An arginine projects from a glycine-rich loop of glucosamine 6-phosphate N-acetyltransferase from Lymnaeoidea. Together with nearby strands and a helix bearing a histidine and a phenylalanine, it formed the target site for a 90-residue minibinder. All structures and binding effects described here were predicted by a model, and none was measured in an experiment.

Target sequence: MSCIQDTECRENGNKEDYLFSPEVLTNLDSSDFRGDYKNGISPLKPGPDLCARPLSSGDYDKGYLDLLTELTIVGDISRDTFLNQFYKMKACGDNYYIIVIEDLSKNKIIGTATLVIEKKFIHHVSSRARVEDVVVSNEYRGLQLGKVLLDILVCLSKKMGSYKVSLECKDHNVKFYEQFGFEKAPEQNFMHIRYFD

Starting binder: GLSEEEAQEKLNILMAKFAELQAQGVSDDELYAKMNAALNENISDFTKKEADEFGDFIYKIGLSEELKELYPIIMDYLPDFGTSSDSEDN

Modelled complex:
């Protein structure tokens, strides 16, 4: 039984809101998954007791922000601050797709990734997708969960009708992303202005 | 940070384990699982910066015949440390 097909990850029914409908994930076309998986792992079956689902308003209590500290600076964030940002994202509609992997045996979030959909007037009034903030807990590394997350997001970007999906990565990760259909864009630069840590 | 000497030491451990498992004739699934266990034992506690430095080191020297067979396994592991548009986490 696939974790993507199991949309009942709530413990108290009506106490939690999903960032987006779980049906968005359960309706993905599994024939579009491209990852090369070993040992029976797949987006439909990411592992025993593991569930891939939308971010939930209850995930503050399941260590979502603690997981993000393994990626970058998060800061000391109150529940109210988390919920305010959660509902701002939810109110944007079809723009923010944050997925998590929950270990149901521990009620802990142990993996996450974000797809951002940017609406455009170019390309026939379409959209582009961007992959952001991928991380897997240090206790769950080596289980192909980063691959699971990427496969889900790439498939989702296609389902949403985006004219492209893009990301930034270190050179050593290029081969990993090529398995999903990404191409390195030669002579393209990522440029930023950093205002704070 | 991770020095080149430290990176080479970790790589040597992984290459020795890979060679050992190949000599035992284990299945491809068992090879993958046991190499991931070896990665967990040696690098799962790296910071993201150290993981990036290790990946950059491997990318720089990744042309040897021995490393060619191990490289895909390492490259499946490293993205678990994450990707972000913000690379200045230190």
């Amino acid at each position: 039984m696939s974790c993507i097909q199991d949309t009942e990850c709530r413990e108290n029914g009506n106490k939690e809101d999903y960032l987006f409908s779980p049906e968005v994930l359960t309706n993905l076309d599994s024939s579009d998954f491209r990852g090369d998986y070993k040992n029976g792992i797949s987006p439909l079956k990411p592992g025993p007791d593991l569930c891939a689902r939308p971010l939930s308003s209850g995930d503050y209590d399941k260590g979502y922000l603690d997981l993000l500290t393994e990626l970058t600076i998060v800061g000391d964030i109150s529940r109210d601050t988390f919920l305010n940002q959660f509902y701002k994202m939810k109110a944007c509609g079809d723009n923010y797709y944050i997925i998590v992997i929950e270990d149901l045996s521990k009620n802990k979030i142990i993996g996450t990734a974000t797809l951002v959909i940017e609406k455009k007037f170019i390309h026939h009034v379409s959209s582009r997708a961007r992959v952001e903030d991928v991380v897997v807990s240090n206790e769950y590394r080596g289980l192909q969960l980063g691959k699971v997350l990427l496969d889900i997001l790439v498939c989702l970007s296609k389902k949403m009708g985006s004219y492209k999906v893009s990301l930034e990565c270190k050179d050593h990760n290029v081969k990993f992303y090529e398995q999903f259909g990404f191409e390195k864009a030669p002579e393209q630069n990522f440029m930023h202005i950093r205002y704070f840590d | 940070g991770l020095s080149e000497e430290e990176a080479q030491e970790k790589l040597n451990i992984l290459m020795a384990k890979f060679a050992e498992l190949q000599a035992q004739g284990v299945s491809d699934d068992e090879l993958y699982a046991k190499m991931n266990a070896a990665l967990n034992e040696n690098i799962s506690d790296f910071t993201k910066k150290e993981a990036d430095e290790f990946g950059d080191f491997i990318y720089k020297i990744g042309l040897s015949e021995e490393l060619k067979e191990l490289y895909p396994i390492i490259m499946d592991y490293l993205p678990d440390f994450g990707t972000s548009s913000d690379s200045e986490d230190n």

The binder met this site with three helices and a C-terminal tail. Each trial altered the working design, the best so far. Swapped residues belong to the binder, and the partners they touch belong to the target.

## Trial 1: Four positions

The first swaps were p.Asp56Thr/p.Tyr77Met/p.Phe81Lys/p.Glu88Phe. Asp56 and Glu88 had formed salt bridges with Lys170 and Arg194 respectively, while both aromatic rings lay against Arg141. Computed binding fell sharply, and the starting design was kept. The model could not place the variant reliably, perhaps because several separate anchors disappeared at once.

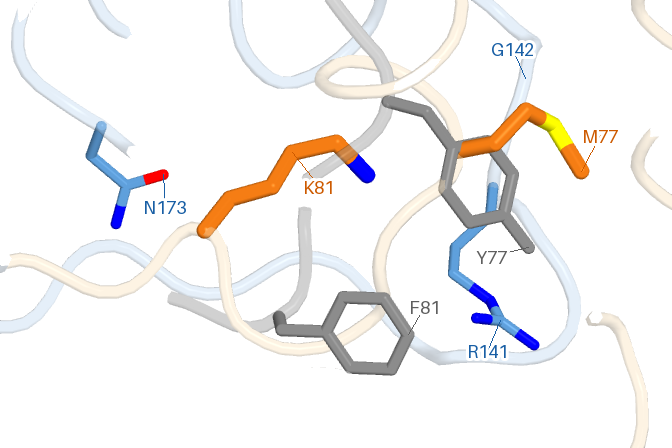
Swaps p.Phe81Lys/p.Tyr77Met near target Arg141, Gly142 and Asn173, with old side chains gray, new ones orange and target residues blue. Only one of the repeated predictions is pictured each time, with dashes for its possible hydrogen bonds; the text goes by what most predictions agree on, which may be fewer bonds.

## Trial 2: Two tyrosines and a glycine

In p.Tyr32Asn/p.Tyr59Asn/p.Gly82Asp, Tyr32 had covered Lys38 and Gln144, Tyr59 had covered Asp171 and His172, and Gly82 had grazed Leu71, Val134 and Val135. The variant was predicted to bind far more weakly. Each asparagine kept only one partner, Asp82 met Leu71, and binder Asp56 lost its salt bridge. Smaller side chains and a charge beside hydrophobic residues probably fitted poorly.

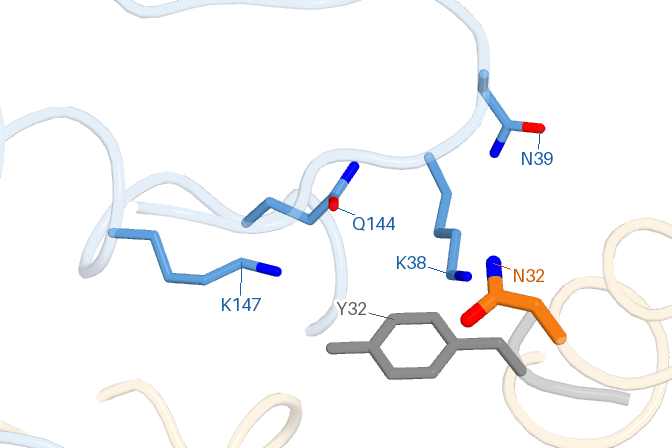
Swap p.Tyr32Asn beside target Lys38 and Gln144.

## Trial 3: Around the arginine

Before p.Ala33Ile/p.Asn40Asp/p.Tyr59Phe/p.Phe81Tyr, Ala33 brushed Asn39, Tyr59 touched Asp171 and His172, and Asn40 and Phe81 contacted Arg141. Computed binding went down. Ile33 rested on Asn39 and Phe59 kept its partners, but Asp40 disengaged and Tyr81 moved to Val134, Gly146 and Phe176. Binder Asp80 lost its backbone bond to Val136, a possible cause.

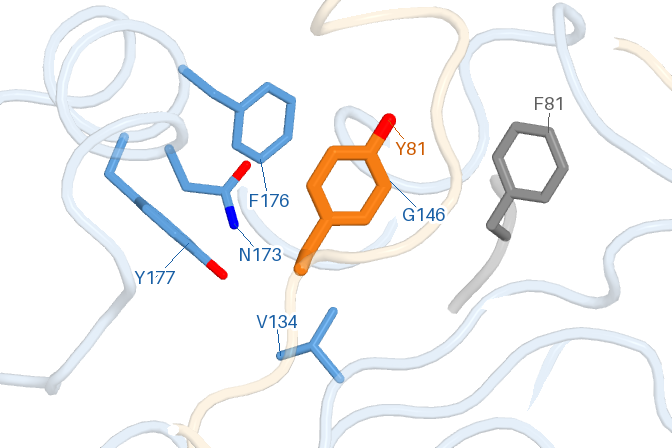
Swap p.Phe81Tyr near target Val134, Gly146 and Phe176, with the old binder overlaid on the new pose.

## Trial 4: Last helix and tail

Next came p.Glu69Ala/p.Thr83Met/p.Glu88Asp. Glu69 had no lasting contact, Thr83 paired its backbone with Asp133 and Val134, and Glu88 bridged to Arg194. The swaps were predicted to strengthen binding, and this became the working design. The pairing and salt bridge survived, while Met83 added contacts with Val131, Val134 and Leu167. Covering that hydrophobic patch plausibly helped, though it was not tested alone.

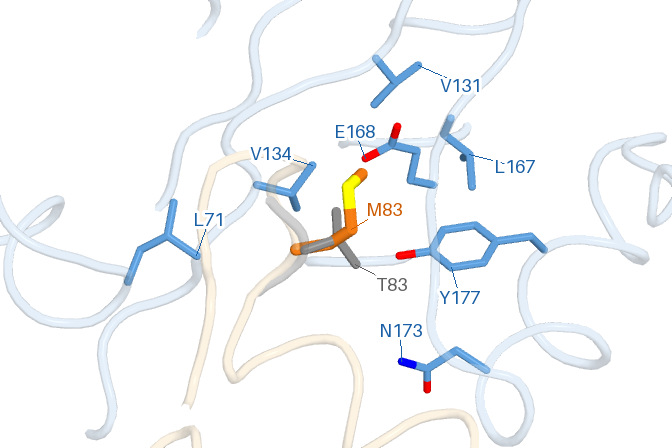
Swap p.Thr83Met among target Val131, Val134 and Leu167.

## Trial 5: Glycine and serine

With p.Gly55Thr/p.Ser85Tyr, the swaps replaced a glycine skimming His172 and a serine that hydrogen-bonded to Glu132 and touched Glu168. By the model, the variant was much less likely to bind. Thr55 bonded to His172, but Tyr85 left Glu132 for Phe190 and the binder shifted. Either position may have lacked room.

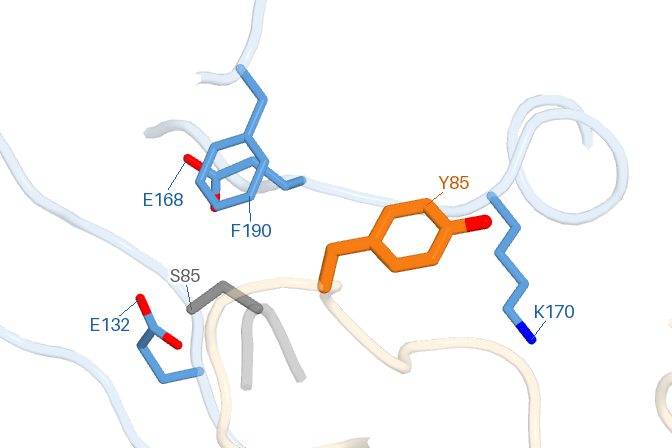
Swap p.Ser85Tyr near target Glu132, Glu168 and Phe190.

## Trial 6: Two aliphatic side chains

For p.Asp29Leu/p.Gly55Ile, the old contacts were Asp29 against Asn39 and Gly55 lightly against His172. Computed binding dropped steeply. Leu29 still touched Asn39 and Ile55 pressed on His172, but binder Asp56 lost its Lys170 bridge and its backbone bond to His172. Bulk at 55 may have displaced its neighbor.

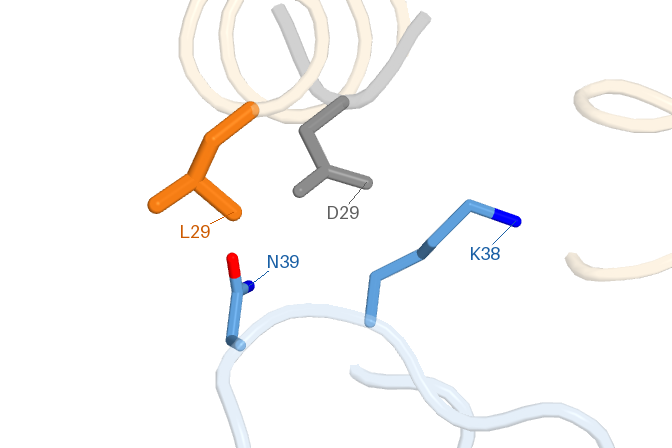
Swap p.Asp29Leu beside target Lys38 and Asn39.

## Trial 7: Positions 78 and 83

The pair p.Leu78Tyr/p.Met83Arg replaced a leucine that scarcely reached His172 and the methionine on the hydrophobic patch. It was predicted to destabilize the complex greatly. Tyr78 touched Arg141, while Arg83 met Cys169 and lost the backbone pairing. A charged side chain probably suited the patch badly.

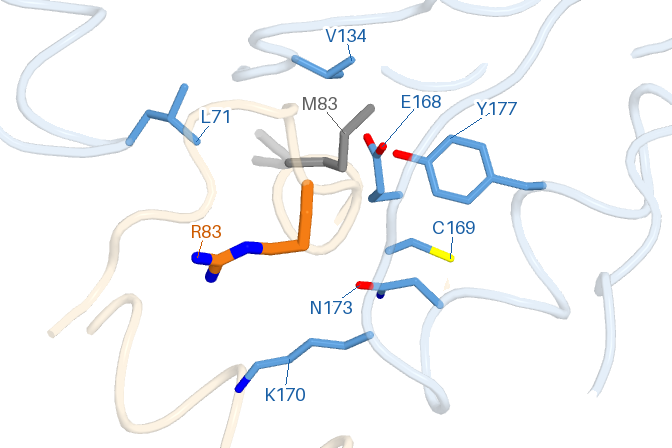
Swap p.Met83Arg near target Val134, Glu168 and Cys169.

## Trial 8: Positions 76 and 83

In p.Asp76Tyr/p.Met83Leu, Asp76 had formed a salt bridge with Lys147, and Met83 had lain along the target strand. Predicted binding weakened severely. The binder shifted, with Tyr76 on Phe176 and Leu83 reaching Asn173, Phe176 and Tyr177. These contacts apparently could not replace the bridge and the backbone bond to Asp133.

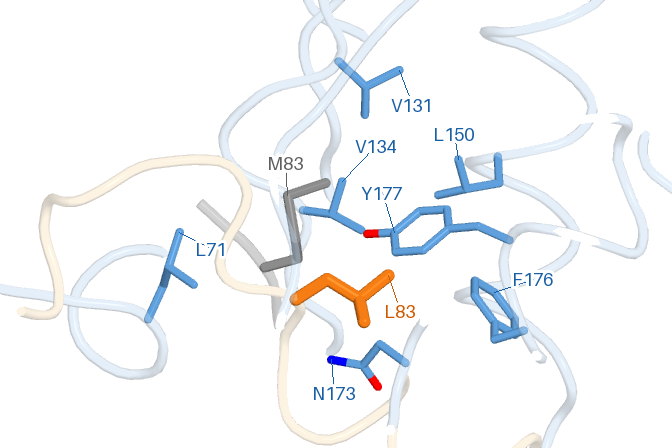
Swap p.Met83Leu near target Val134, Phe176 and Tyr177.

## Trial 9: Mostly the second helix

The set p.Tyr32Lys/p.Ala33Val/p.Asn40Asp/p.Tyr71Leu altered Tyr32 on Lys38 and Gln144, Asn40 bonded to Arg141, and two residues grazing Asn39 and His172. Computed binding went far down, and no dependable pose emerged. Repulsion between Lys32 and target Lys38 was possible, but no contacts were available to check.

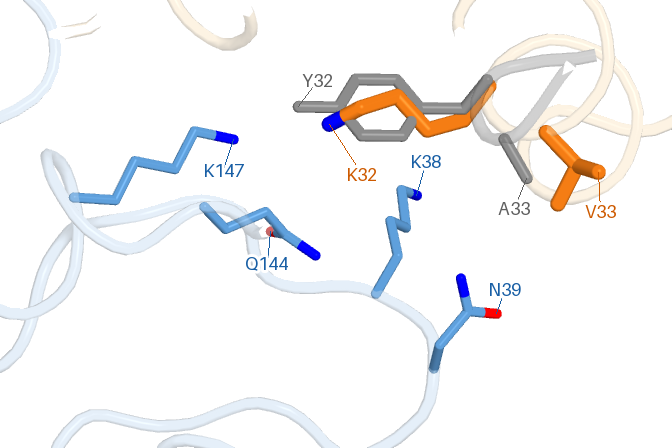
Swaps p.Tyr32Lys/p.Ala33Val near target Lys38, Asn39 and Gln144.

## Trial 10: Three helices

Before p.Asn40Tyr/p.Lys60Ser/p.Asp76Glu/p.Pro79Val, Asn40 bonded to the Arg141 backbone, Lys60 had no steady partner, Asp76 bridged to Lys147, and Pro79 touched Phe176. The swaps were predicted to stabilize the complex, and all four were carried forward.

Tyr40 only brushed Asn138 and Glu139, so the old bond was dispensable here. Glu76 kept the bridge and joined Val79 on Phe176, and binder Asp29, Asp80 and Asp86 gained hydrogen bonds. The benefit may have come from better overall seating.

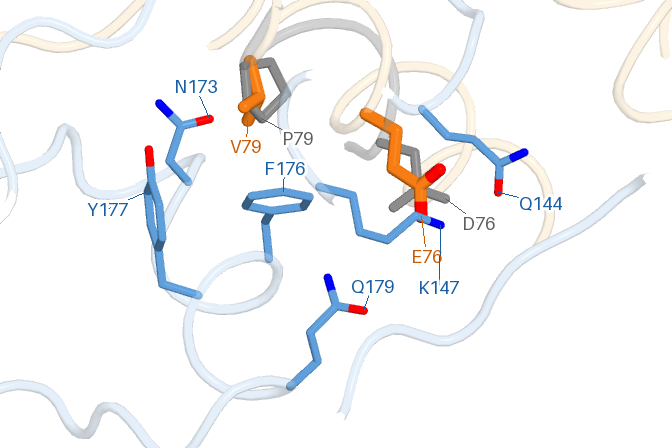
Swaps p.Asp76Glu/p.Pro79Val near target Lys147 and Phe176.

## Trial 11: Three larger residues

In p.Gly55Leu/p.Val79Met/p.Asp89Tyr, Gly55 had skimmed His172, Val79 had touched Phe176, and Asp89 had been free. The model made binding much less likely. Leu55 met His172, Met79 spread across Asn173, Phe176 and Tyr177, and Tyr89 reached Lys170, yet binder Asp29 lost Asn39. Added bulk on one side may have lifted the other.

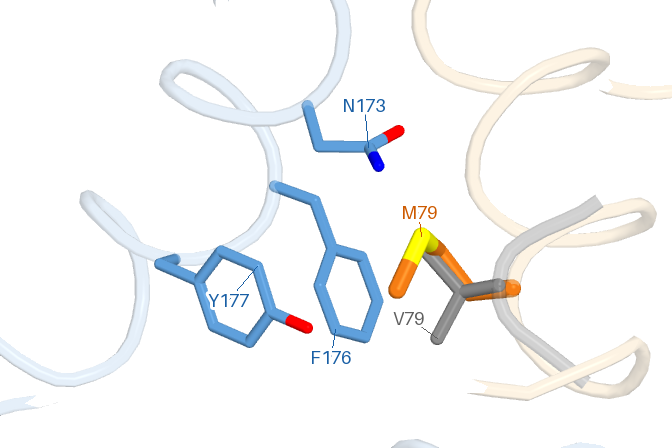
Swap p.Val79Met beside target Asn173, Phe176 and Tyr177.

## Trial 12: At the glycine-rich loop

Among the residues changed by p.Lys48Leu/p.Asp80Asn/p.Met83Ile, Lys48 grazed Glu70 and Leu71, Met83 paired with the strand, and Asp80 bonded to Val136, Arg141, Gly142 and Gly146. A large fall in computed binding followed. Leu48 touched Leu71 and Ile83 kept the pairing, but Asn80 bonded only to Asn138. Backbone NH groups in such loops often cradle an anion, so losing the carboxylate was the likeliest cause.

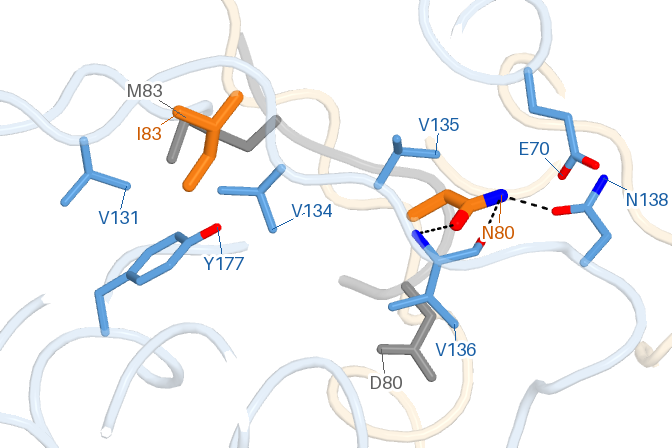
Swaps p.Met83Ile/p.Asp80Asn near target Val134, Val136 and Asn138.

## Trial 13: Charges in the tail

The swaps p.Met83Arg/p.Asp86Asn replaced the strand-bound methionine and an aspartate bonded to Thr72 and Arg194. They were predicted to weaken binding greatly. Arg83 bonded to the backbones of Val134 and Glu168 but left the hydrophobic contacts unfilled, while Asn86 merely grazed Phe190. Both probably loosened the tail.

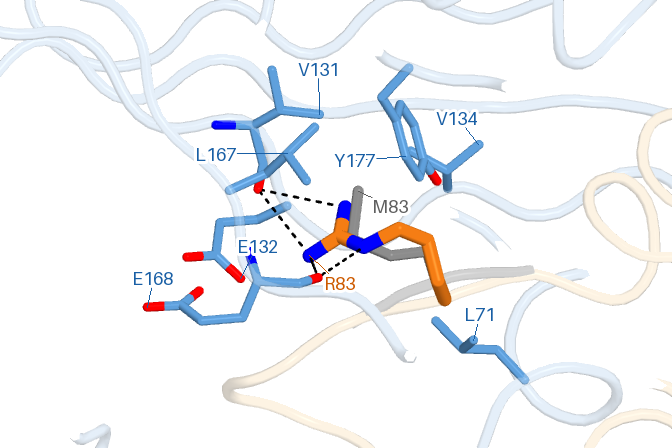
Swap p.Met83Arg near target Val134, Leu167 and Glu168.

## Trial 14: Three polar swaps

Before p.Asp29Glu/p.Gly55Ser/p.Asp89Gln, Asp29 hydrogen-bonded to Asn39, Gly55 lay near His172, and Asp89 had no partner. Computed binding declined. Glu29 and Gln89 made only glancing contacts. Ser55 touched His172, and binder Asp56 lost the same two bonds as with isoleucine, suggesting that even serine crowded this spot.

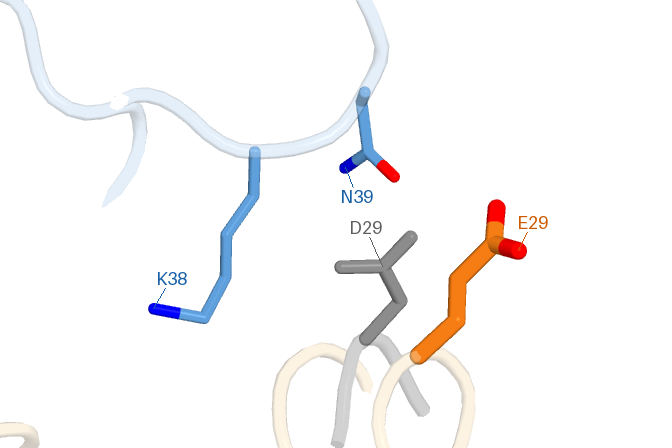
Swap p.Asp29Glu beside target Lys38 and Asn39.

## Trial 15: Two glutamines and a glycine

With p.Glu76Gln/p.Tyr77Gln/p.Ser84Gly, the old partners were Lys147 and Phe176 for Glu76, Arg141 and Gly142 for Tyr77, and Leu71 and Asp133 for Ser84. The complex was predicted to be far less stable. All three replacements hardly reached the target, so the combined loss of a salt bridge, aromatic packing and a hydrogen bond was probably responsible.

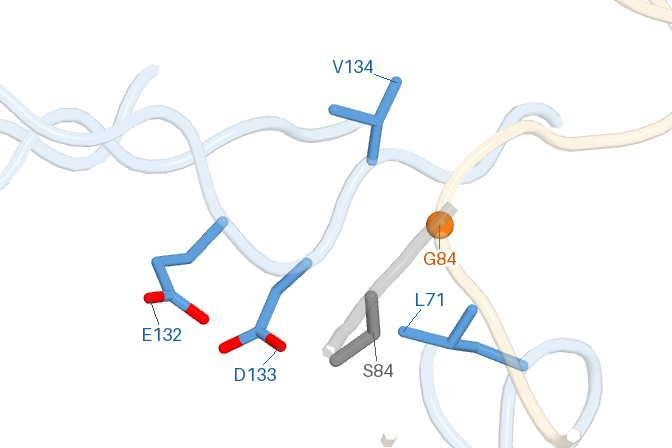
Swap p.Ser84Gly near target Leu71, Asp133 and Val134.

## Trial 16: Two acidic swaps

In p.Asp56Glu/p.Tyr77Asp, Asp56 had bonded to Lys170 and His172, and Tyr77 had rested on Arg141 and Gly142. Computed binding plunged. The binder shifted, Glu56 merely leaned on His172, and Asp77 failed to pair with Arg141. Side-chain shape seemed to matter beyond complementary charge.

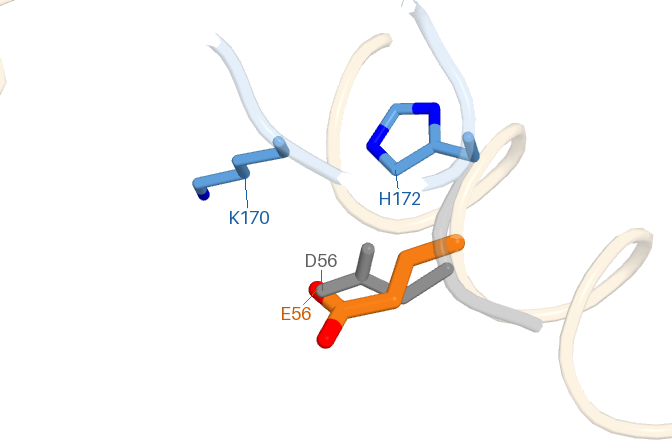
Swap p.Asp56Glu beside target Lys170 and His172.

## Trial 17: Positions 33 and 76

For p.Ala33Thr/p.Glu76Asp, Ala33 had no steady contact, while Glu76 touched Lys147 and Phe176. The variant was more likely to bind, by the model, and became the working design. Thr33 hydrogen-bonded to Asn39, and the restored Asp76 kept the Lys147 bridge without touching Phe176. The new bond plausibly helped, although binder Asp29 lost one to the same residue.

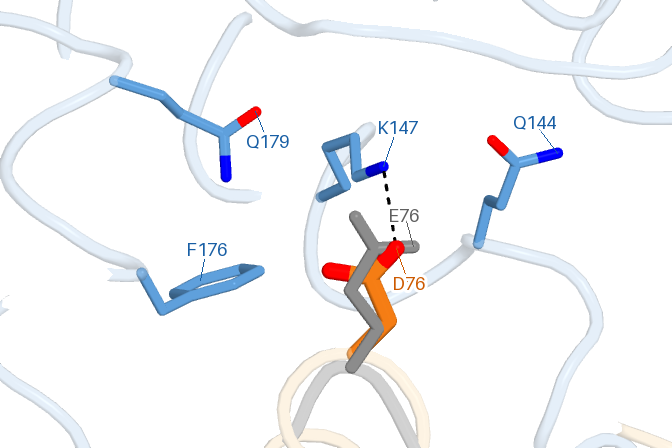
Swap p.Glu76Asp near target Lys147 and Phe176.

## Trial 18: Positions 81 and 83

Before p.Phe81Tyr/p.Met83Val, Phe81 lay on Arg141, and Met83 paired with the strand and touched Leu167. Computed binding was essentially unchanged, so the working design stayed. Tyr81 remained on Arg141, and Val83 kept both backbone bonds while touching Tyr177. Preserving the ring and the pairing appeared sufficient.

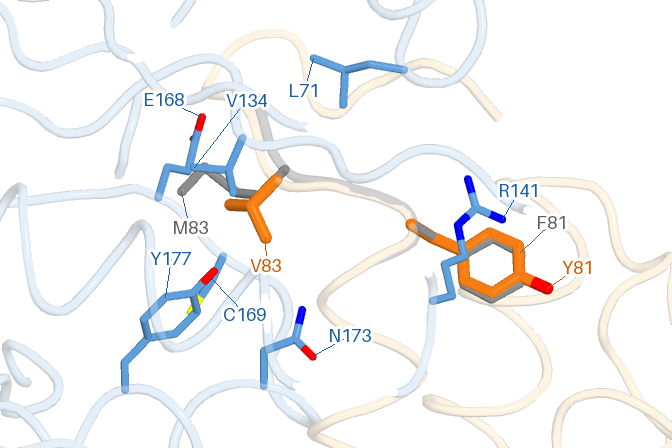
Swaps p.Met83Val/p.Phe81Tyr near target Val134, Arg141 and Tyr177.

## What the target wants

The best design came from trial 17. It carried p.Ala33Thr/p.Asn40Tyr/p.Lys60Ser/p.Glu69Ala/p.Pro79Val/p.Thr83Met/p.Glu88Asp and was predicted, with a confidently modelled interface, to bind far better than the start.

Final binder: GLSEEEAQEKLNILMAKFAELQAQGVSDDELYTKMNAALYENISDFTKKEADEFGDFIYSIGLSEELKALYPIIMDYLVDFGMSSDSDDN

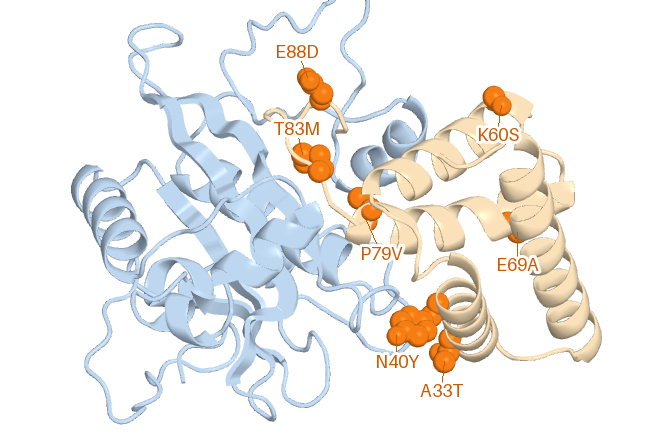
The final complex, with the target pale blue, the binder pale orange and side chains changed from the start as orange spheres.

Because swaps always came in groups, preferences at single positions remained inferences. The predictions favored binder Asp80 in the target's glycine-rich loop, with aromatic rings at 77 and 81 against target Arg141. They also favored three acidic anchors: Asp56 for target Lys170 and His172, and aspartate or glutamate at 76 and 88 for target Lys147 and Arg194 respectively.

In the tail, the model preferred backbone pairing with target Asp133 and Val134, an uncharged residue such as methionine or valine at 83, serines at 84 and 85, and Asp86. At the edges, it favored binder Asp29 and Thr33 beside target Asn39, aromatic rings at 32 and 59, and a compact valine at 79 against target Phe176.

The predictions argued against adding a side chain at binder Gly55, placing arginine at 83, neutralizing the acidic anchors, or gaining local packing at the cost of hydrogen bonds across the rest of the site.